# Reading a nanobody interface on a short-chain dehydrogenase

The starting design is a 120-residue nanobody (VHH), and modelling finds no reliable way to seat it on its target, a short-chain dehydrogenase family protein from Actinomycetota. The target sequence may cover just one domain.

Target: MELAQKRVLITGASRGIGEALAHAFAGAGATVALVARTEGLLRTLAVELGGSAHIADLSDPGQVATLIDRVEDEVGPIDVLVNNAGIDNSTGALLTRPTTICEK

Starting design: QVQLVESGGGLVQPGGSLRLSCAASGFTISDYLMSWVRQAPGEGFEWVSSILPDGTIYDGDSAKGRFTTSRDDAKNTLYLQMSNLQPEDTGVYYCATLGPRGPRWFEVSWGQGTQVTVSS

Backbone model:
Amino acid sequence: MELAQKRVLITGASRGIGEALAHAFAGAGATVALVARTEGLLRTLAVELGGSAHIADLSDPGQVATLIDRVEDEVGPIDVLVNNAGIDNSTGALLTRPTTICEK
Amino acid sequence: QVQLVESGGGLVQPGGSLRLSCAASGFTISDYLMSWVRQAPGEGFEWVSSILPDGTIYDGDSAKGRFTTSRDDAKNTLYLQMSNLQPEDTGVYYCATLGPRGPRWFEVSWGQGTQVTVSS
């Protein structure tokens, strides 16, 4: 898949493997749209990578249902969705090694 | 079923070299973005490098000038050649890929990791 000029939405992006994937996609020439529950680290990462930061609580089905539309209204079409949200903080373990998948 | 198995880690002295391997099954690695990611003890994940389907390589800051990422399509295997290793390179090294889940949806798959320890 050619990633230059593609917009990639990454959930769970403020730390852990989501942060690493944000760097990988940006390094491959993609424009990243980063999603996490809290703002601080997320905005810092977005500035570093030239992308965008979007605050959402993905445990809330209402926010999940509108996330793609909201992000696209702000930054344009999303070409690729990478779901990495939801398990970084359970029990404090790094359980992203299988990554949670959000189907559209 | 997608599987990634890292190997080649070990104990080396500062300045040493290692070659890591990531054997893939269940998909063709030349069709996907492949990445090396590492985690030092007590730290978060750090991106090391990526290789695109067309062979283009992007290196993170830690890899530039010292690590070389390559791919053997016939063996379906990703490699990371590390040189001039320092204690700060100590950690577990993972390979990762994005596999399609739907038309615009991808899942991250990665292996169990291989331990690299740089100590005098």
């Amino acid at each position: 898949m050619e990633l230059a000029q593609k917009r990639v939405l990454i959930t769970g992006a403020s730390r852990g493997i989501g942060e690493a994937l944000a760097h990988a996609f940006a390094g491959a020439g993609a424009t990243v749209a980063l999603v996490a529950r809290t703002e601080g680290l997320l905005r810092t990462l977005a500035v570093e990578l030239g992308g965008s930061a979007h605050i959402a609580d993905l445990s809330d089905p209402g926010q999940v249902a509108t996330l793609i539309d909201r992000v696209e209204d702000e930054v344009g079409p999303i070409d690729v969705l990478v779901n990495n949200a939801g398990i970084d903080n359970s029990t404090g373990a790094l359980l992203t090694r299988p990554t949670t998948i959000c189907e559209k | 079923q997608v599987q990634l198995v890292e190997s080649g880690g070990g104990l080396v002295q500062p300045g040493g070299s290692l070659r890591l391997s990531c054997a893939a099954s269940g998909f063709t690695i030349s069709d996907y973005l492949m990445s090396w990611v590492r985690q030092a003890p007590g730290e978060g994940f750090e991106w090391v490098s990526s290789i695109l389907p067309d062979g283009t390589i992007y290196d993170g800051d830690s890899a530039k000038g010292r690590f070389t990422t390559s791919r053997d399509d016939a063996k379906n295997t990703l490699y990371l050649q590390m040189s001039n290793l320092q204690p700060e390179d100590t950690g577990v090294y993972y390979c990762a890929t994005l596999g399609p889940r739907g038309p615009r949806w991808f899942e991250v798959s990665w292996g169990q990791g291989t331990q690299v320890t740089v100590s005098s």

Every complex here is a computed model, and every binding outcome is a prediction drawn from such models. Residues are numbered sequentially along each chain, without an antibody numbering scheme. All mutations are in the binder. Each mutant is built on and compared with the reference, the best design so far.

## 1. Position 33

Is the mutant with L to F at position 33 predicted to bind more strongly than the starting design?

Yes, more strongly, and it becomes the reference. The binder now settles into a defined pose, with F33 in CDR1 resting against the target's A24 and F25. The broad aromatic ring probably covers this nonpolar helix surface better than leucine can.

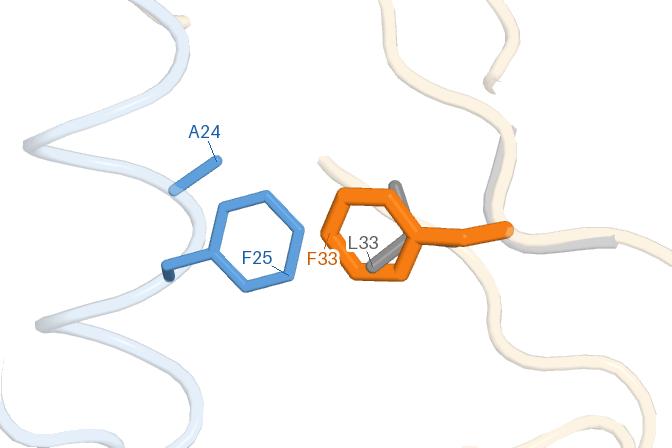
L to F at position 33 beside target A24 and F25, with the old binder overlaid on the new pose: old side chain gray, new one orange, target residues blue. These views use one predicted model apiece and draw its polar contacts as dashes; the description keeps to bonds found in a majority of the models.

## 2. Position 58

Should Y to F at position 58 go into the affinity-maturation round?

It is optional: predicted binding seems unaffected, and the reference stays. Either ring in CDR2 lies against the target's G27 and A28, so the hydroxyl appears dispensable. Elsewhere, binder V108 loses its backbone hydrogen bond with target N83, at no evident cost.

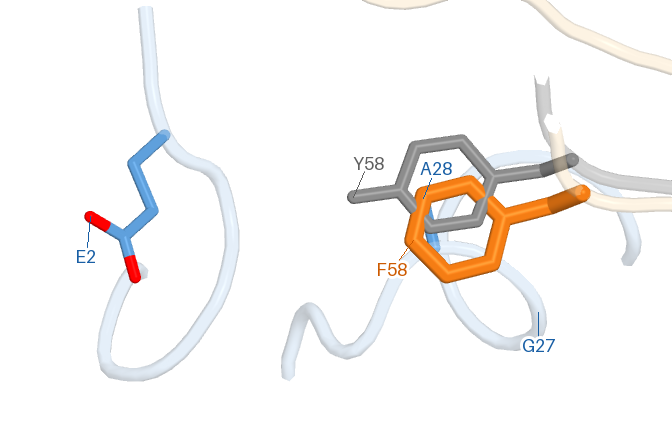
Y to F at position 58, with target E2, G27 and A28.

## 3. Position 104

Were the binder to carry R to E at position 104, how would it fare?

Likely worse than the reference, so R104 stays. This CDR3 arginine hydrogen-bonds to the backbone of target I78, lies against D79 and R97, and pairs its own backbone with L81. With glutamate, the pose becomes uncertain. Although the swap removes a like charge near target R97, it plausibly costs more by giving up a hydrogen-bond donor and bringing negative charge toward D79.

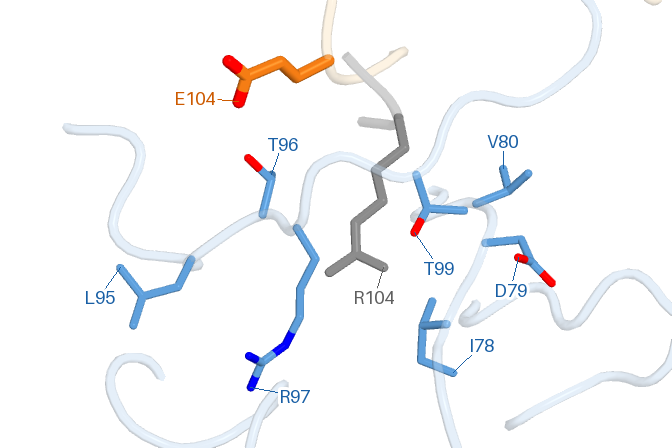
R to E at position 104, overlaid on the earlier design's pose, near target I78, D79 and R97.

## 4. Position 106

Is the mutant with F to Y at position 106 a stronger binder in the model?

No, it is equivalent and is not kept. Both CDR3 residues touch target V80 and form backbone hydrogen bonds with L81 and N83, a strand pairing that needs no hydroxyl. Binder P53 also gains contact with target M1, without a clear benefit.

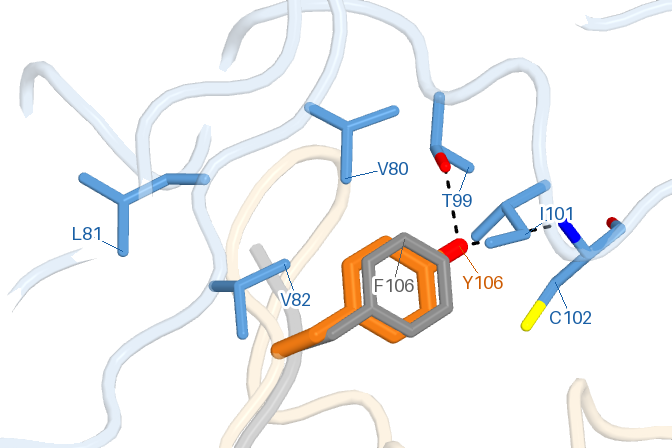
F to Y at position 106, with target V80, L81 and V82.

## 5. Position 105

Should W to Y at position 105 be taken into affinity maturation?

It is optional, since computed binding hardly moves, and W105 stays. Tyrosine preserves this CDR3 position's contacts with target L81 and N83 and adds a hydrogen bond to N83. That bond may merely offset the smaller ring, or replace one made with water.

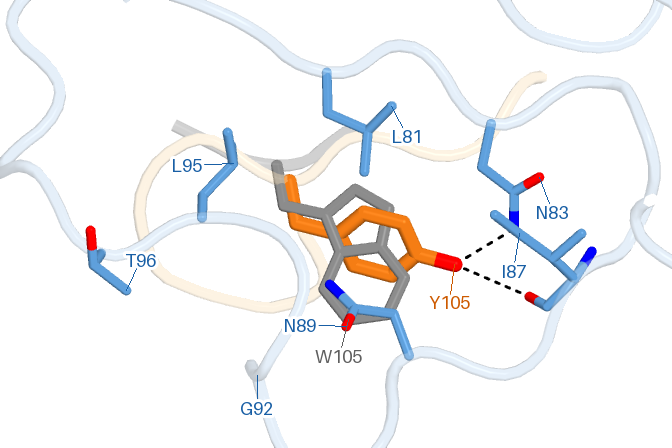
W to Y at position 105, with target L81, N83 and L95.

## 6. Position 105

How would the binder fare with W to L at position 105?

Likely on par with the reference, which is unchanged. Leucine still meets target L81 but trades N83 for L95. With W, Y and L all comparable, the site seems to accept sizeable hydrophobic side chains of different shapes.

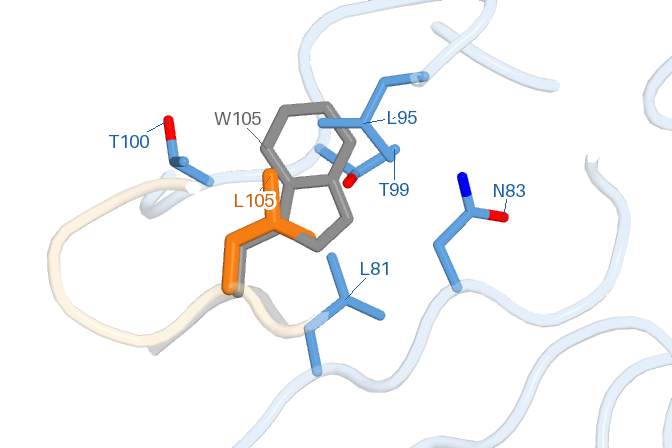
W to L at position 105, with the old binder overlaid on the new pose, near target L81, N83 and L95.

## 7. Position 96

Is the mutant with A to Y at position 96 expected to bind more strongly?

No, more weakly, and it is dropped. A96, at the base of CDR3, has no consistent contact with the target, yet tyrosine leaves the binder without a reliable pose. No lost contact at this position explains that. The large ring may crowd the interface or disturb the loop's base.

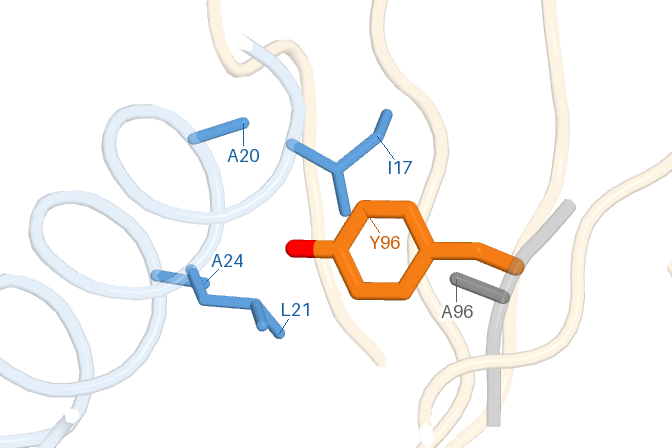
A to Y at position 96, with target I17, A20, L21 and A24.

## 8. Positions 35, 50 and 52

Should S to I at position 35, S to N at position 50 and L to P at position 52 go forward together?

They are optional: predicted binding is about the same, and the reference stays. In CDR1, I35 only grazes target L21 and A24, as serine does. In CDR2, N50 turns a faint contact with A24 into packing and a hydrogen bond to its backbone, while P52 gives up leucine's slight touch on target M1. Binder V108 loses its backbone bond with N83. Gains and losses may cancel, but they cannot be separated here.

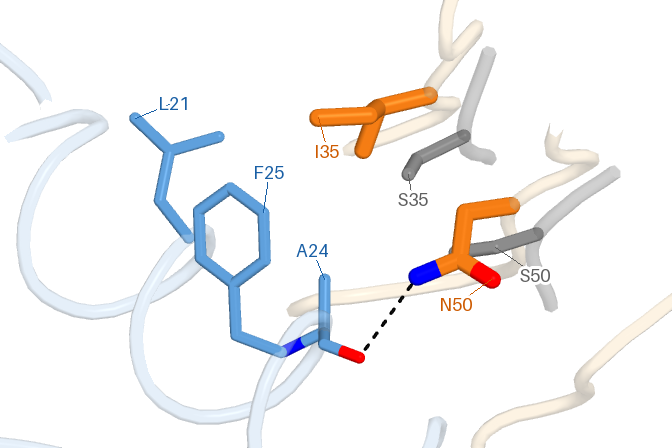
S to I at position 35 and S to N at position 50, with target L21, A24 and F25.

## 9. Positions 52, 58 and 106

Were the binder to carry L to D at position 52, Y to F at position 58 and F to Y at position 106, how would it fare?

Likely far better than the reference, and all three are carried forward. D52 has no lasting target contact, where leucine brushes M1. F58 stays on G27 and A28, and Y106 keeps its strand contacts while also reaching M1. Elsewhere, binder F33 gains target A28 and binder P53 gains M1, although binder W105 leaves N83 and binder D54 approaches the like-charged target E2.

The mutations at 58 and 106 are each neutral alone, and D52 is not tested alone, so the credit belongs to the combination. A closer fit around the target's N-terminus is one possible reason.

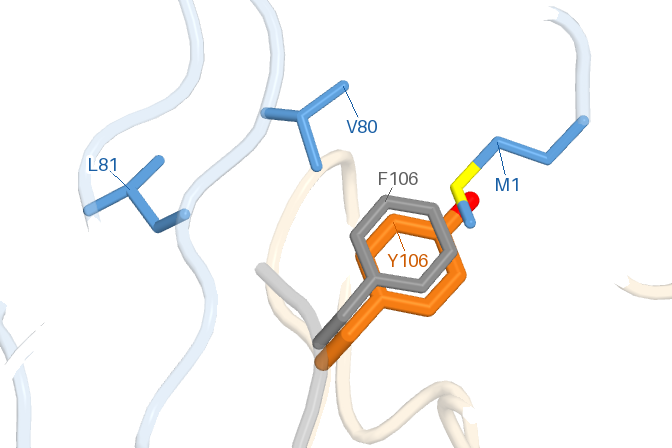
F to Y at position 106, with the old binder overlaid on the new pose, near target M1, V80 and L81.

## 10. Position 32

Is the mutant with Y to S at position 32 predicted to be a stronger binder?

Yes, stronger, and it becomes the reference. Y32 in CDR1 makes no regular target contact, and serine only skims M1. So small a contact hardly explains the gain, though shedding bulk may help the loop settle.

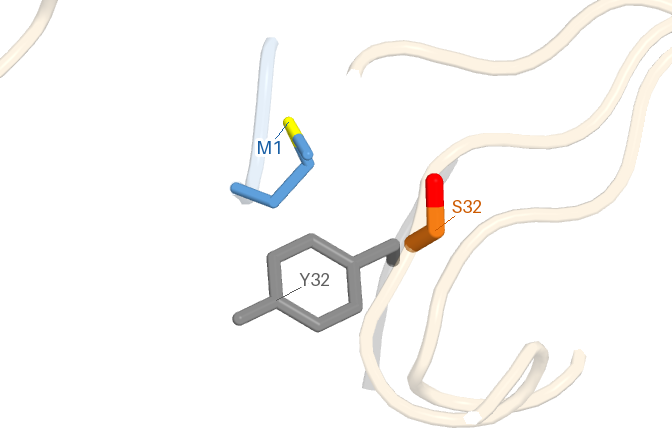
Y to S at position 32, with target M1.

## 11. Positions 58, 98 and 106

Should F to L at position 58, L to P at position 98 and Y to L at position 106 enter affinity maturation?

No, together they seem to undermine predicted binding severely, and none is kept. L58 holds target A28 but loses G27. In CDR3, L98 spans target M1, F25 and V82, whereas proline reaches only F25. L106 keeps tyrosine's contacts and adds V82. Binder W47 also loses G27, and binder P53 loses M1. Thinner hydrophobic packing is a plausible cause, but no single mutation can be blamed.

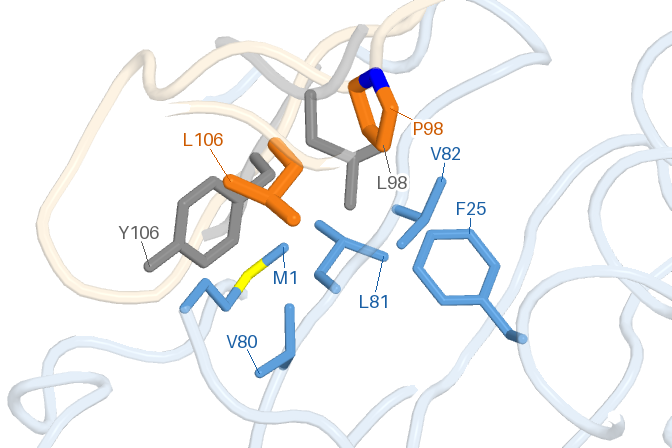
Y to L at position 106 and L to P at position 98, with target M1, F25, V80 and V82.

## 12. Positions 58, 106 and 108

How would the binder fare with F to T at position 58, Y to I at position 106 and V to Q at position 108?

Likely far worse than the reference, which stays. The model no longer places the binder with confidence. In the reference, F58 covers target G27 and A28, Y106 pairs with the target strand, and V108 in CDR3 lies against L21 and N84 while bonding to the N83 backbone. Removing both rings and making position 108 polar may weaken several footholds at once, though each one's share is unknown.

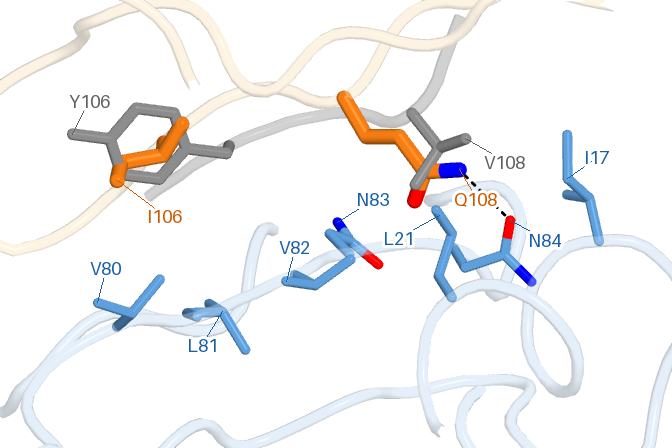
V to Q at position 108 and Y to I at position 106, with target L21, V80, L81, N83 and N84.

## 13. Position 31

Is the mutant with D to E at position 31 a stronger binder by prediction?

No, it is equivalent, and D31 stays. Both acidic residues in CDR1 make only glancing contact with target M1. The charge is unchanged, and the extra length apparently finds no partner.

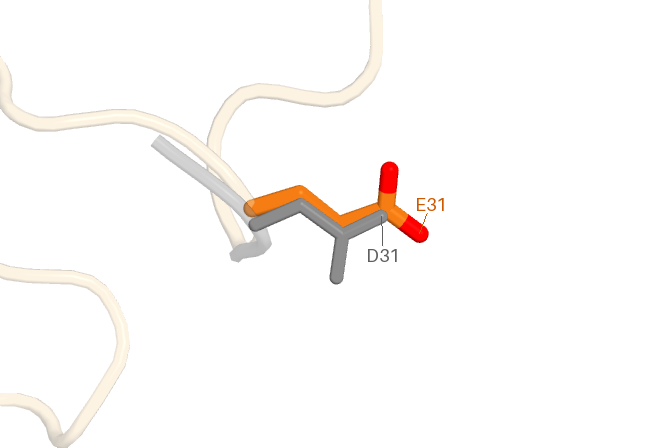
D to E at position 31, with no target residue near enough to be drawn.

## 14. Position 58

Should F to Q at position 58 join the affinity-maturation round?

It is optional: modelled binding seems unaffected, and F58 stays. Glutamine lies against target G27 and A28 just as the ring does, and binder D54 gains a backbone hydrogen bond to target E2. Covering this patch seems not to require an aromatic side chain.

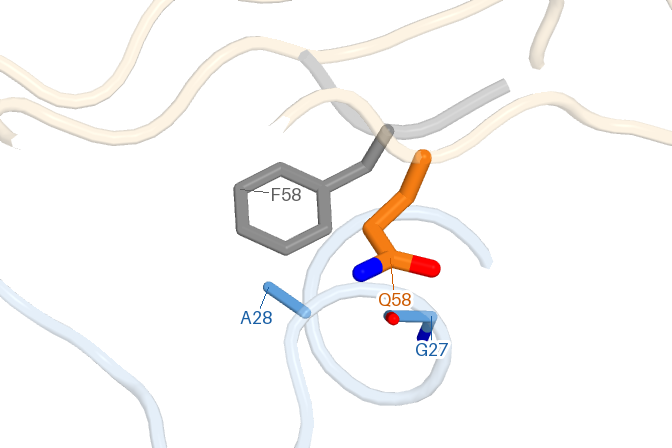
F to Q at position 58, with target G27 and A28.

## 15. Position 50

Were the binder to carry S to G at position 50, how would it fare?

Likely far worse than the reference, so S50 stays. Serine's light touch on target A24 disappears, and binder F33 loses target A28. These changes look small for so large a drop. Glycine may loosen CDR2 or leave a gap that a side chain would fill, which also fits asparagine being tolerated in mutant 8.

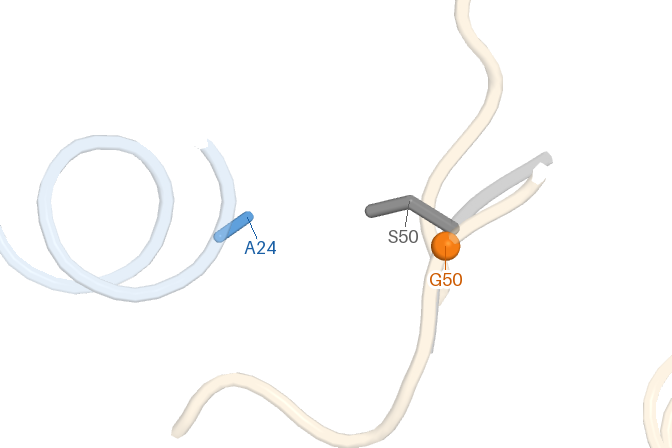
S to G at position 50, with target A24.

## 16. Position 98

Is the mutant with L to G at position 98 expected to be a stronger binder?

No, weaker, and L98 stays. Glycine gives up leucine's contacts with target M1, F25 and V82. Binder Y106 also slips off V80, and a new contact between binder V108 and target N83 does not compensate. Leucine probably plugs a hydrophobic hollow between helix and strand, one that proline also fills less fully in mutant 11.

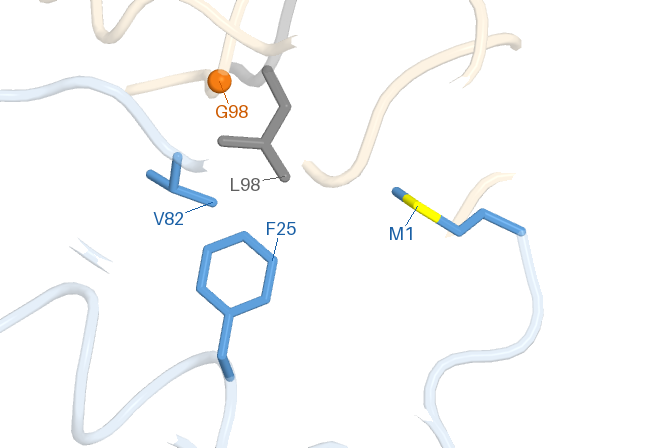
L to G at position 98, with target M1, F25 and V82.

## 17. Position 53

Should P to A at position 53 go into the affinity-maturation round?

Yes, it seems to boost predicted binding, and it becomes the reference. Alanine in CDR2 keeps proline's contact with target M1 and adds a backbone hydrogen bond with it, while binder D52 comes to rest against target E2. Proline has no backbone NH to donate, so freeing that group or relaxing the loop may account for the gain.

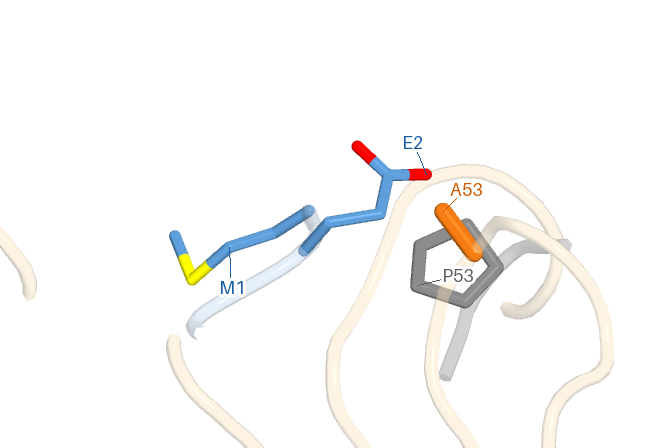
P to A at position 53, with target M1 and E2.

## The resulting design

The best design overall is mutant 17, which has a confidently modelled interface and is predicted to bind far better than the start. It carries S32, F33, D52, A53, F58 and Y106.

Final design: QVQLVESGGGLVQPGGSLRLSCAASGFTISDSFMSWVRQAPGEGFEWVSSIDADGTIFDGDSAKGRFTTSRDDAKNTLYLQMSNLQPEDTGVYYCATLGPRGPRWYEVSWGQGTQVTVSS

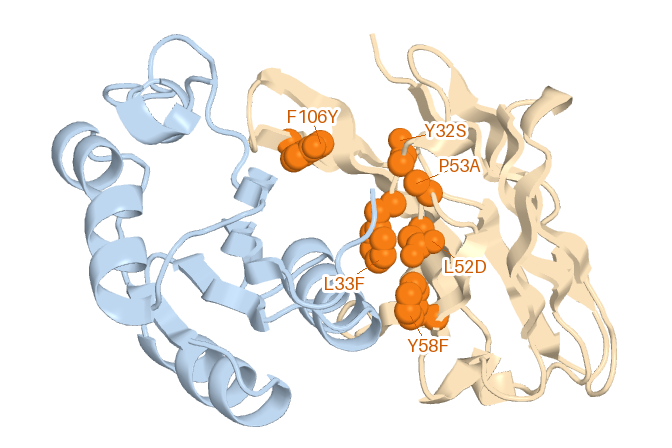
The whole final complex, with the target pale blue, the binder pale orange and side chains that differ from the start as orange spheres.

## What this target wants

The predictions favor hydrophobic cover for the target's helix and the surface beside it. An aromatic residue at binder position 33 spans target M1, L3, A24, F25 and A28, and a leucine at 98 bridges M1, F25 and V82. The binder's framework residues V37, F45, W47 and W110, none of them varied, cover the stretch from target G16 to G27. Position 58 accepts F, Y or Q over G27 and A28.

They also favor a CDR3 that pairs with the target strand, through backbone bonds from binder positions 104, 106 and 108 to L81 and N83. Arginine suits 104, where it forms a salt bridge with target E72 in the final model. W, Y or L serves at 105, F or Y at 106, and valine at 108 sits against target L21. Near the target's N-terminus, small residues are preferred: serine at 32, and alanine at 53, whose backbone bonds with M1.

The models argue against glutamate at 104, tyrosine at 96 and glycine at 50 or 98. Replacing both rings at 58 and 106 also fares poorly, though it is tested only alongside a change at 98 or 108.